The starting design is a 119-residue nanobody that sits against the helices and strands of the ribosomal processing cysteine protease Prp from Anaerococcus. All structures and binding effects here are computed, not measured.

Target sequence: MIKVNLIYNKDIFKGFEITGHADYDEHGKDIVCAAVSMLAYTTVNSLDSYDYEVEFSDDEETMKLLVENPSHDSEVILNTFNTGIWTLTQSYSDFVEAYKTII

Starting design: EVQLVESGGGVVQPGGSLRLSCAASGFKIYKYTMSWVRQAPGKGPEWVSSIFGYRESTLYADSVKGRFTISRDNSKNTLYLQMNSLRPEDTALYYCAKENRDDGSLEYSSQGTLVTVSS

Predicted structure:
Amino acid sequence: MIKVNLIYNKDIFKGFEITGHADYDEHGKDIVCAAVSMLAYTTVNSLDSYDYEVEFSDDEETMKLLVENPSHDSEVILNTFNTGIWTLTQSYSDFVEAYKTII
Amino acid sequence: EVQLVESGGGVVQPGGSLRLSCAASGFKIYKYTMSWVRQAPGKGPEWVSSIFGYRESTLYADSVKGRFTISRDNSKNTLYLQMNSLRPEDTALYYCAKENRDDGSLEYSSQGTLVTVSS
């Protein structure tokens, strides 16, 4: 099960943390893992292309992204990731789930 | 003007049940992700559950799975939280929240409804 933690500071969408494995298919063939990874890296690359400063790490067990100084546009970019995760959970609910953490 | 007004809190014994309501005005709840968030005394806010979409997709915190059920009545523009098998650790002020579609930010209700679970 992939677990996606959507991170808020009070009401501000600030980032995400992704843990676990979908176990939908073999390593290298798992379309669920590939979809989550694509959403995550698209988000990171979009934030970077708009010069947002981020704390990003991926140690193959945990992927974490936090936007240091969020603004409207960074929140829109993060919300696109959120929408993608919601879309994925509609089709692969046994392999991906999301939750929120408010700090 | 967006307004969210909660009700249904109270004092209940462990193992008991309560149903919380959140009446919304100024928007249609079926168009947005709606959430319940709780805050225990001396603690930070904790996300509890969300509901989204025309098909009413639901998500739950691990701490409440199997005990709590989020739902809504679109004709009454009202969000609900059915809380069963209540435990002392469920004691908190419960807020409802609307997720803004363009940036994902949460708009909390201002008051909350208090749930106290004690012997």
């Amino acid at each position: 099960m992939i677990k996606v933690n959507l991170i808020y500071n009070k009401d501000i969408f600030k980032g995400f943390e992704i843990t676990g494995h979908a176990d939908y298919d073999e390593h290298g063939k798992d379309i669920v893992c590939a979809a989550v990874s694509m959403l995550a890296y698209t988000t990171v690359n979009s934030l970077d292309s708009y010069d947002y400063e981020v704390e990003f790490s991926d140690d193959e067990e945990t992927m974490k992204l936090l936007v240091e100084n969020p603004s409207h546009d960074s929140e829109v970019i993060l919300n696109t990731f959120n929408t993608g995760i919601w879309t994925l959970t509609q089709s692969y609910s046994d392999f991906v789930e999301a939750y929120k953490t408010i700090i | 003007e967006v307004q969210l007004v909660e009700s249904g809190g109270g004092v209940v014994q462990p193992g008991g049940s309560l149903r919380l309501s959140c009446a919304a005005s100024g928007f249609k709840i079926y168009k947005y992700t709606m959430s319940w968030v709780r805050q225990a005394p001396g603690k930070g806010p904790e996300w509890v559950s969300s509901i989204f979409g025309y098909r009413e997709s639901t998500l739950y915190a691990d701490s409440v799975k199997g005990r709590f059920t989020i739902s809504r009545d679109n004709s009454k523009n009202t969000l609900y939280l059915q809380m069963n098998s209540l435990r002392p650790e469920d004691t908190a002020l419960y807020y409802c929240a609307k997720e803004n579609r363009d940036d994902g930010s949460l708009e909390y209700s201002s008051q909350g409804t208090l749930v106290t679970v004690s012997s």

Numbering runs sequentially along each chain, without an antibody scheme. The binder's framework residues Val37, Pro45 and Trp47 cover the target's last strand, and its Phe52 rests on target Trp86. In the binder's third variable loop, CDR3, Glu99 pairs with target Lys100, while later residues reach target Tyr8, Lys10, Asp11, Glu75 and Asn79. Each new design is made from the best design so far.

Does mutating the binder's serine 50 to aspartate and arginine 101 to lysine improve binding?

Prediction: No, it is a regression. Ser50 only grazes target Lys100, while Arg101 has a backbone hydrogen bond with target Asn79. The variant has no reliable modelled pose, so neither mutation can be singled out.

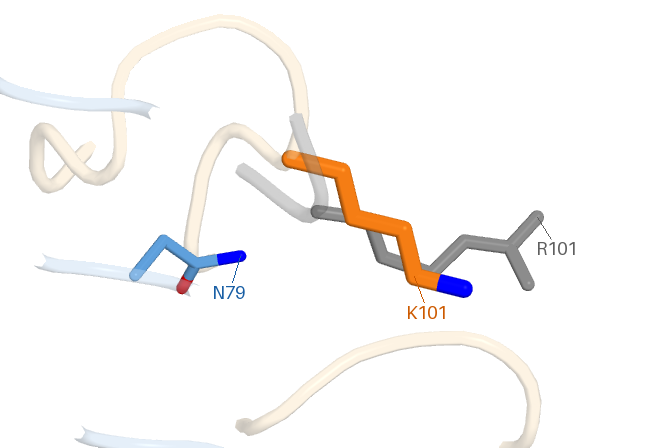
Arginine 101 to lysine beside target Asn79, with the old side chain gray, the new one orange and the target blue. Dashes in these pictures mark polar contacts in a single prediction; the discussion ignores those that don't recur across predictions.

Following tyrosine 30 to arginine and aspartate 103 to threonine, how does the binder compare with the best design so far?

Prediction: It binds worse. Tyr30 has no lasting target contact, and Asp103 lies against the similarly charged target Glu75. Threonine should ease that repulsion, but the variant's placement is uncertain and the loss goes unexplained.

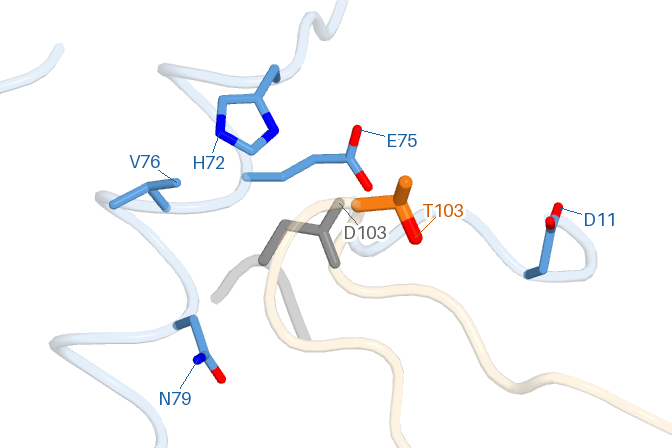
Aspartate 103 to threonine, overlaid on the earlier pose near target His72 and Glu75.

How do isoleucine 29 to phenylalanine and aspartate 102 to glycine rate as modifications to binding?

Prediction: Harmful, most likely. Ile29 makes no steady contact, and Asp102 merely brushes target His72, Val76 and Asn79. No dependable pose emerges, and such faint contacts offer no explanation.

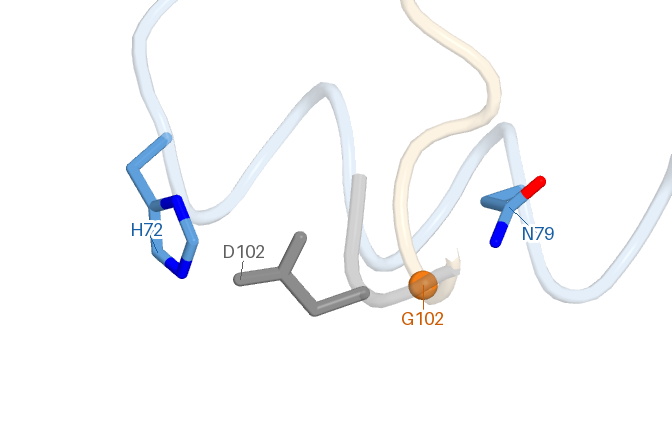
Aspartate 102 to glycine, overlaid on the earlier pose near target His72 and Asn79.

Would the binder bind better or worse after phenylalanine 52 to asparagine and arginine 101 to lysine?

Prediction: Worse, apparently. Phe52 lies against target Trp86, and a small polar amide may be a poor substitute for its ring. That is an inference, since the new pose is unresolved and position 101, by target Asn79, changes too.

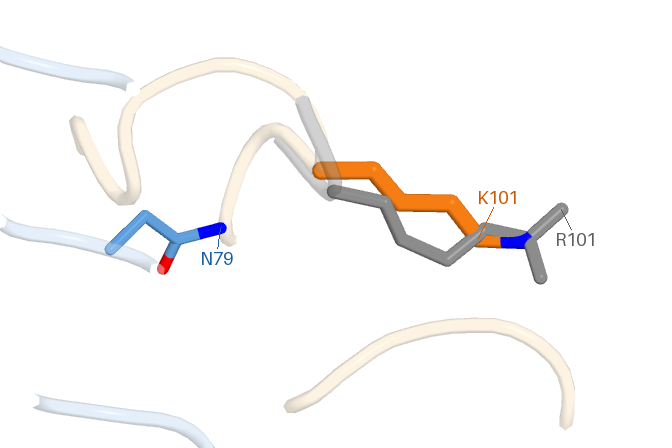
Arginine 101 to lysine, overlaid on the earlier pose near target Asn79.

Do aspartate 103 to tyrosine and leucine 106 to lysine leave the target bound more firmly?

Prediction: No, less firmly. Leu106 nestles against target Tyr8 and shares a backbone hydrogen bond with target Asp11. A charged lysine may suit that spot poorly, outweighing any relief from removing the acid near target Glu75, though the new contacts are unknown.

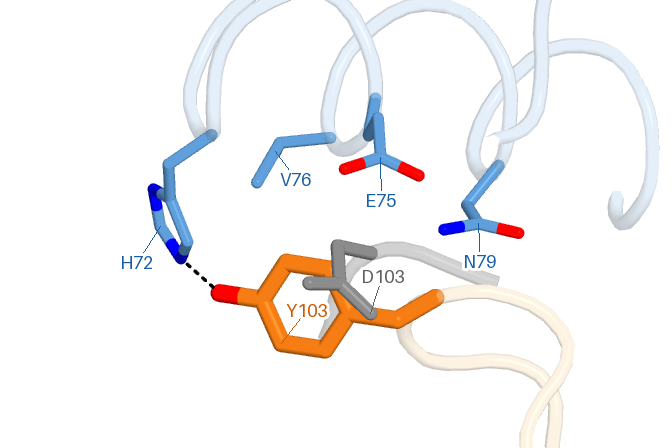
Aspartate 103 to tyrosine, with target His72, Glu75, Val76 and Asn79.

How does binding shift, if at all, with serine 57 to arginine, aspartate 102 to glycine and aspartate 103 to threonine?

Prediction: It shifts downward. Ser57 touches target Trp86 and hydrogen-bonds to target Gln90, while both aspartates face the helix bearing target Glu75. Two patches change at once, and without a trustworthy pose the cause stays open.

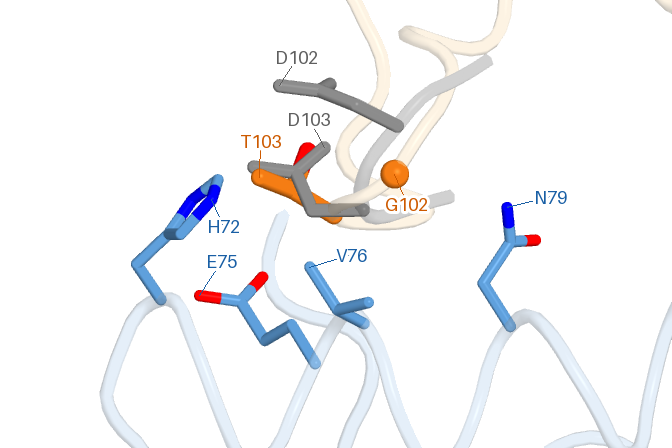
Aspartate 102 to glycine and aspartate 103 to threonine, overlaid on the earlier pose near target Glu75 and Asn79.

Is the design with arginine 101 to lysine and aspartate 102 to glycine an improvement in binding?

Prediction: No, a step back. Both original residues sit by target Asn79, where Arg101 makes its backbone hydrogen bond. Lysine preserves the positive charge, but the model cannot say whether that bond survives.

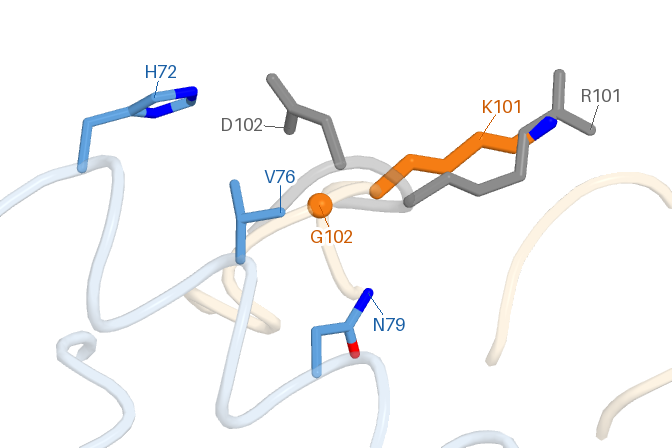
Arginine 101 to lysine and aspartate 102 to glycine, overlaid on the earlier pose near target His72, Val76 and Asn79.

After phenylalanine 52 to asparagine, arginine 101 to lysine and aspartate 103 to threonine, how does binding compare?

Prediction: It is worse than in the best design so far. Removing the like charge beside target Glu75 does not rescue the other two mutations. No clear pose results, and losing the ring against target Trp86 is again a plausible cost.

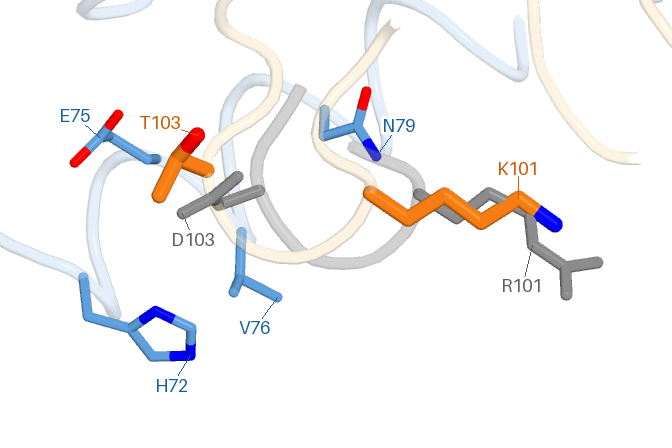
Arginine 101 to lysine and aspartate 103 to threonine, overlaid on the earlier pose near target Glu75 and Asn79.

How would you rate serine 57 to threonine, glycine 104 to alanine and serine 105 to arginine for binding?

Prediction: Probably harmful. Gly104 makes a backbone hydrogen bond to target Tyr8 and may have little room for a side chain. However, Ser57's bond to target Gln90 and Ser105's glancing contacts are also at stake, and the variant cannot be placed reliably.

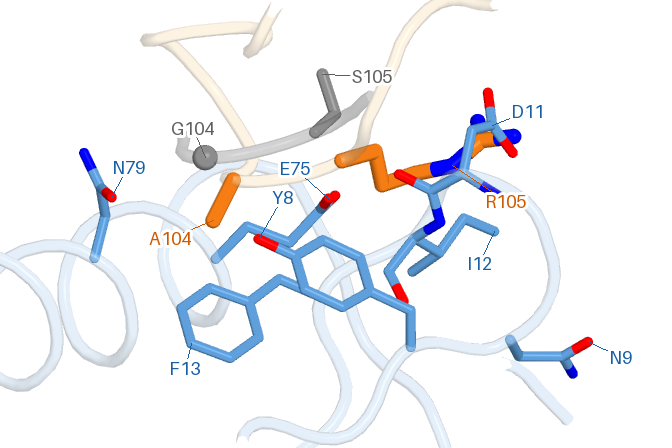
Glycine 104 to alanine and serine 105 to arginine, overlaid on the earlier pose near target Tyr8, Asp11 and Glu75.

Would binding be better or worse after phenylalanine 52 to serine and aspartate 103 to asparagine?

Prediction: Worse, it seems. Asparagine removes the charge near target Glu75, but serine probably cannot cover target Trp86 as phenylalanine does. The new arrangement is uncertain, and the starting design remains the best so far.

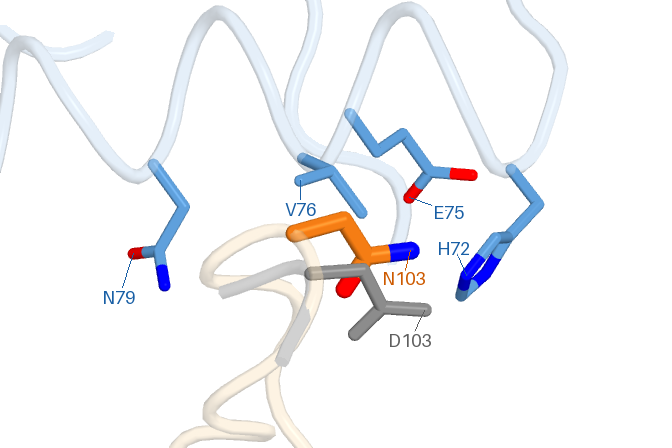
Aspartate 103 to asparagine, overlaid on the earlier pose near target His72 and Glu75.

Is the target held more firmly with serine 50 to aspartate, aspartate 102 to glycine and aspartate 103 to threonine?

Prediction: Yes, far more firmly. Asp50 turns a marginal contact with target Lys100 into a salt bridge. Gly102 gains a backbone hydrogen bond to target Asn79, and Thr103 fits against target His72 and Glu75 without the former repulsion. Binder Ser57 loses its bond to target Gln90, and binder Asp62 its salt bridge with target Lys3.

Moving negative charge from an acidic neighbor toward a lysine plausibly outweighs those losses. Each mutation has also appeared in a losing design, so the credit belongs to the combination. All three are carried forward.

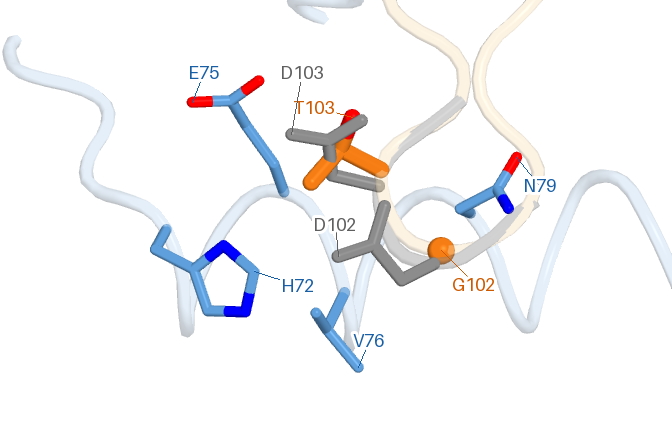
Aspartate 102 to glycine and aspartate 103 to threonine, with target His72, Glu75, Val76 and Asn79.

Can you tell how binding shifts, if at all, with glycine 104 to tyrosine and tyrosine 108 to serine?

Prediction: It shifts sharply downward. Gly104 bonds through its backbone to target Tyr8, while Tyr108 lies across target Lys10 and Asp11 and hydrogen-bonds to that lysine's backbone. Crowding one site and stripping the other could explain why no convincing pose remains.

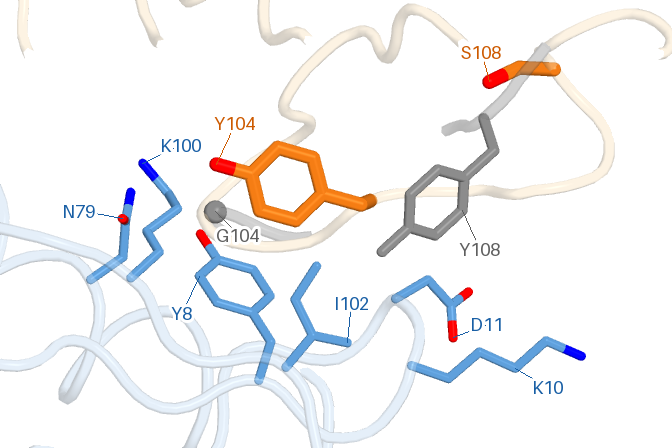
Glycine 104 to tyrosine and tyrosine 108 to serine, overlaid on the earlier pose near target Tyr8, Lys10 and Asp11.

Do tyrosine 54 to glycine and serine 57 to arginine represent an improvement in binding?

Prediction: Yes, an improvement. Ser57 by now only skims target Gln90, whereas the longer Arg57 lies along target Trp86 and Thr89 and hydrogen-bonds to the latter. Binder Leu106 loses its packing against target Asp11. Position 54 has no stable contact before or after, though it could act indirectly. Both mutations are kept.

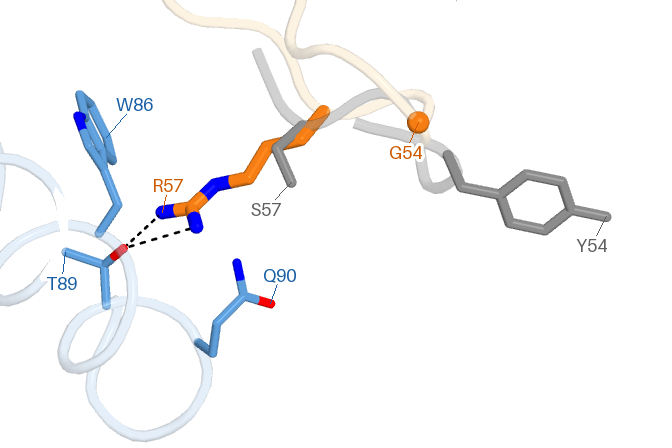
Serine 57 to arginine and tyrosine 54 to glycine, with target Trp86, Thr89 and Gln90.

Following leucine 59 to arginine and threonine 103 to leucine, how does the binder compare with the best design so far?

Prediction: It binds far worse. Leu59 scarcely reaches target Ala98, while Thr103 sits against target His72 and Glu75. Leucine may suit that polar patch poorly, or arginine may disturb the fit by the strand, but no firm pose distinguishes these possibilities.

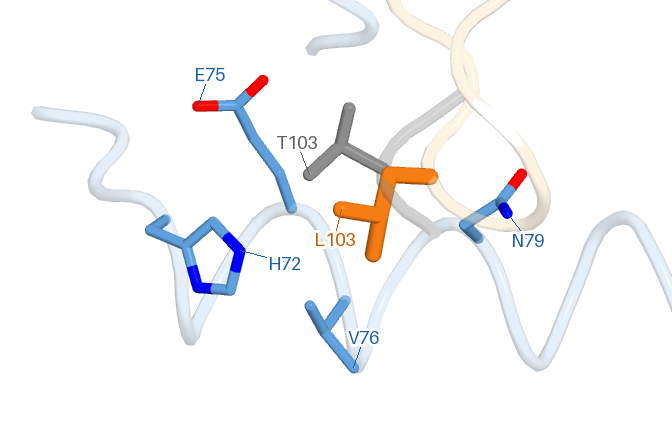
Threonine 103 to leucine, overlaid on the earlier pose near target His72 and Glu75.

As modifications to binding, how do isoleucine 29 to phenylalanine and arginine 101 to lysine rate?

Prediction: Beneficial, most likely. Neither new residue touches the target steadily. Position 101 gives up its backbone bond to target Asn79, while binder Leu106 settles back against target Asp11. These contacts do not clearly explain the gain, and earlier losses involving each mutation suggest that context matters. Both are carried forward.

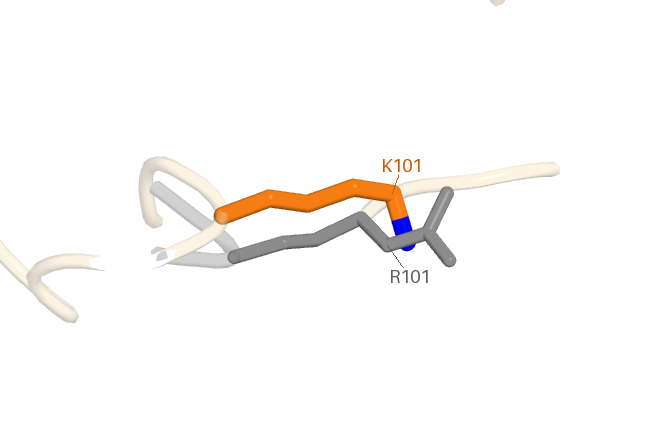
Arginine 101 to lysine, with no target residue close enough to be drawn.

Would the binder do better or worse after aspartate 50 to tyrosine and glutamate 99 to glutamine?

Prediction: Far worse, apparently. Both acids form salt bridges with target Lys100, and both replacements are neutral. The design finds no credible pose, probably because that lysine loses its partners, although tyrosine's bulk may contribute.

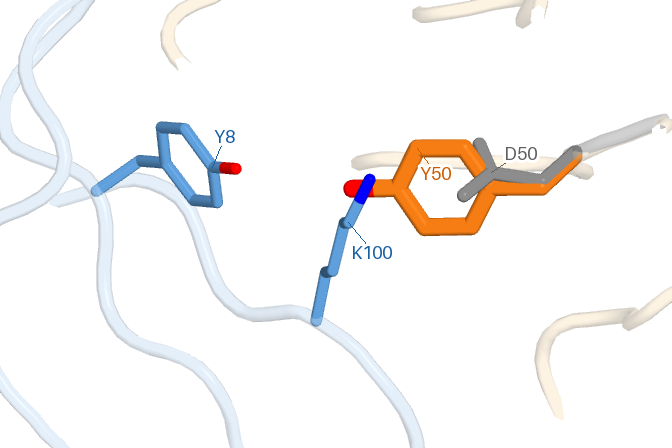
Aspartate 50 to tyrosine, overlaid on the earlier pose near target Tyr8 and Lys100.

The best design overall carries Phe29, Asp50, Gly54, Arg57, Lys101, Gly102 and Thr103. It is predicted to bind far better than the starting design, with moderate confidence in the modelled interface.

Final design: EVQLVESGGGVVQPGGSLRLSCAASGFKFYKYTMSWVRQAPGKGPEWVSDIFGGRERTLYADSVKGRFTISRDNSKNTLYLQMNSLRPEDTALYYCAKENKGTGSLEYSSQGTLVTVSS

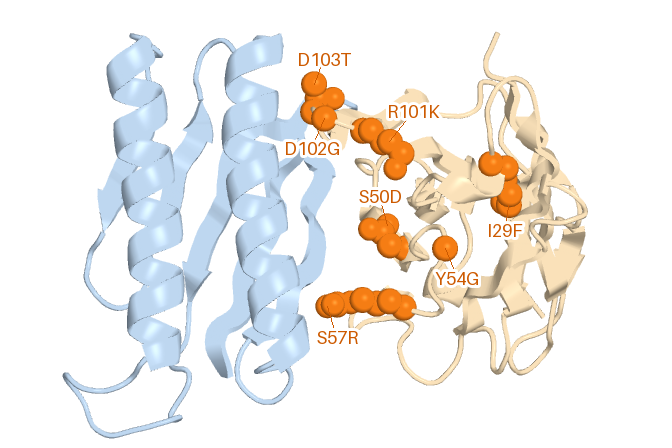
The final complex, with the target pale blue, the binder pale orange and side chains that differ from the start as orange spheres.

The predictions favor acids at binder positions 50 and 99 to pair with target Lys100, while binder Val37, Pro45 and Trp47 give hydrophobic cover to target Ile102, and binder Lys65 pairs with target Glu97. Around target Trp86 they favor the binder's aromatic Phe52 and long Arg55 and Arg57, the last also bonding to target Thr89.

In CDR3, they favor glycines at 102 and 104, with backbone bonds to target Asn79 and Tyr8 respectively, and a small, neutral threonine at 103 beside target Glu75. Binder Leu106 and Tyr108 supply larger packing surfaces for target Tyr8, Lys10 and Asp11.

Designs are predicted to suffer when they neutralize the acid pair, remove the rings at 52 or 108, enlarge 103 or 104, or put a positive charge at 59 or 106. Every mutation here comes with others, so these preferences apply most safely in combination.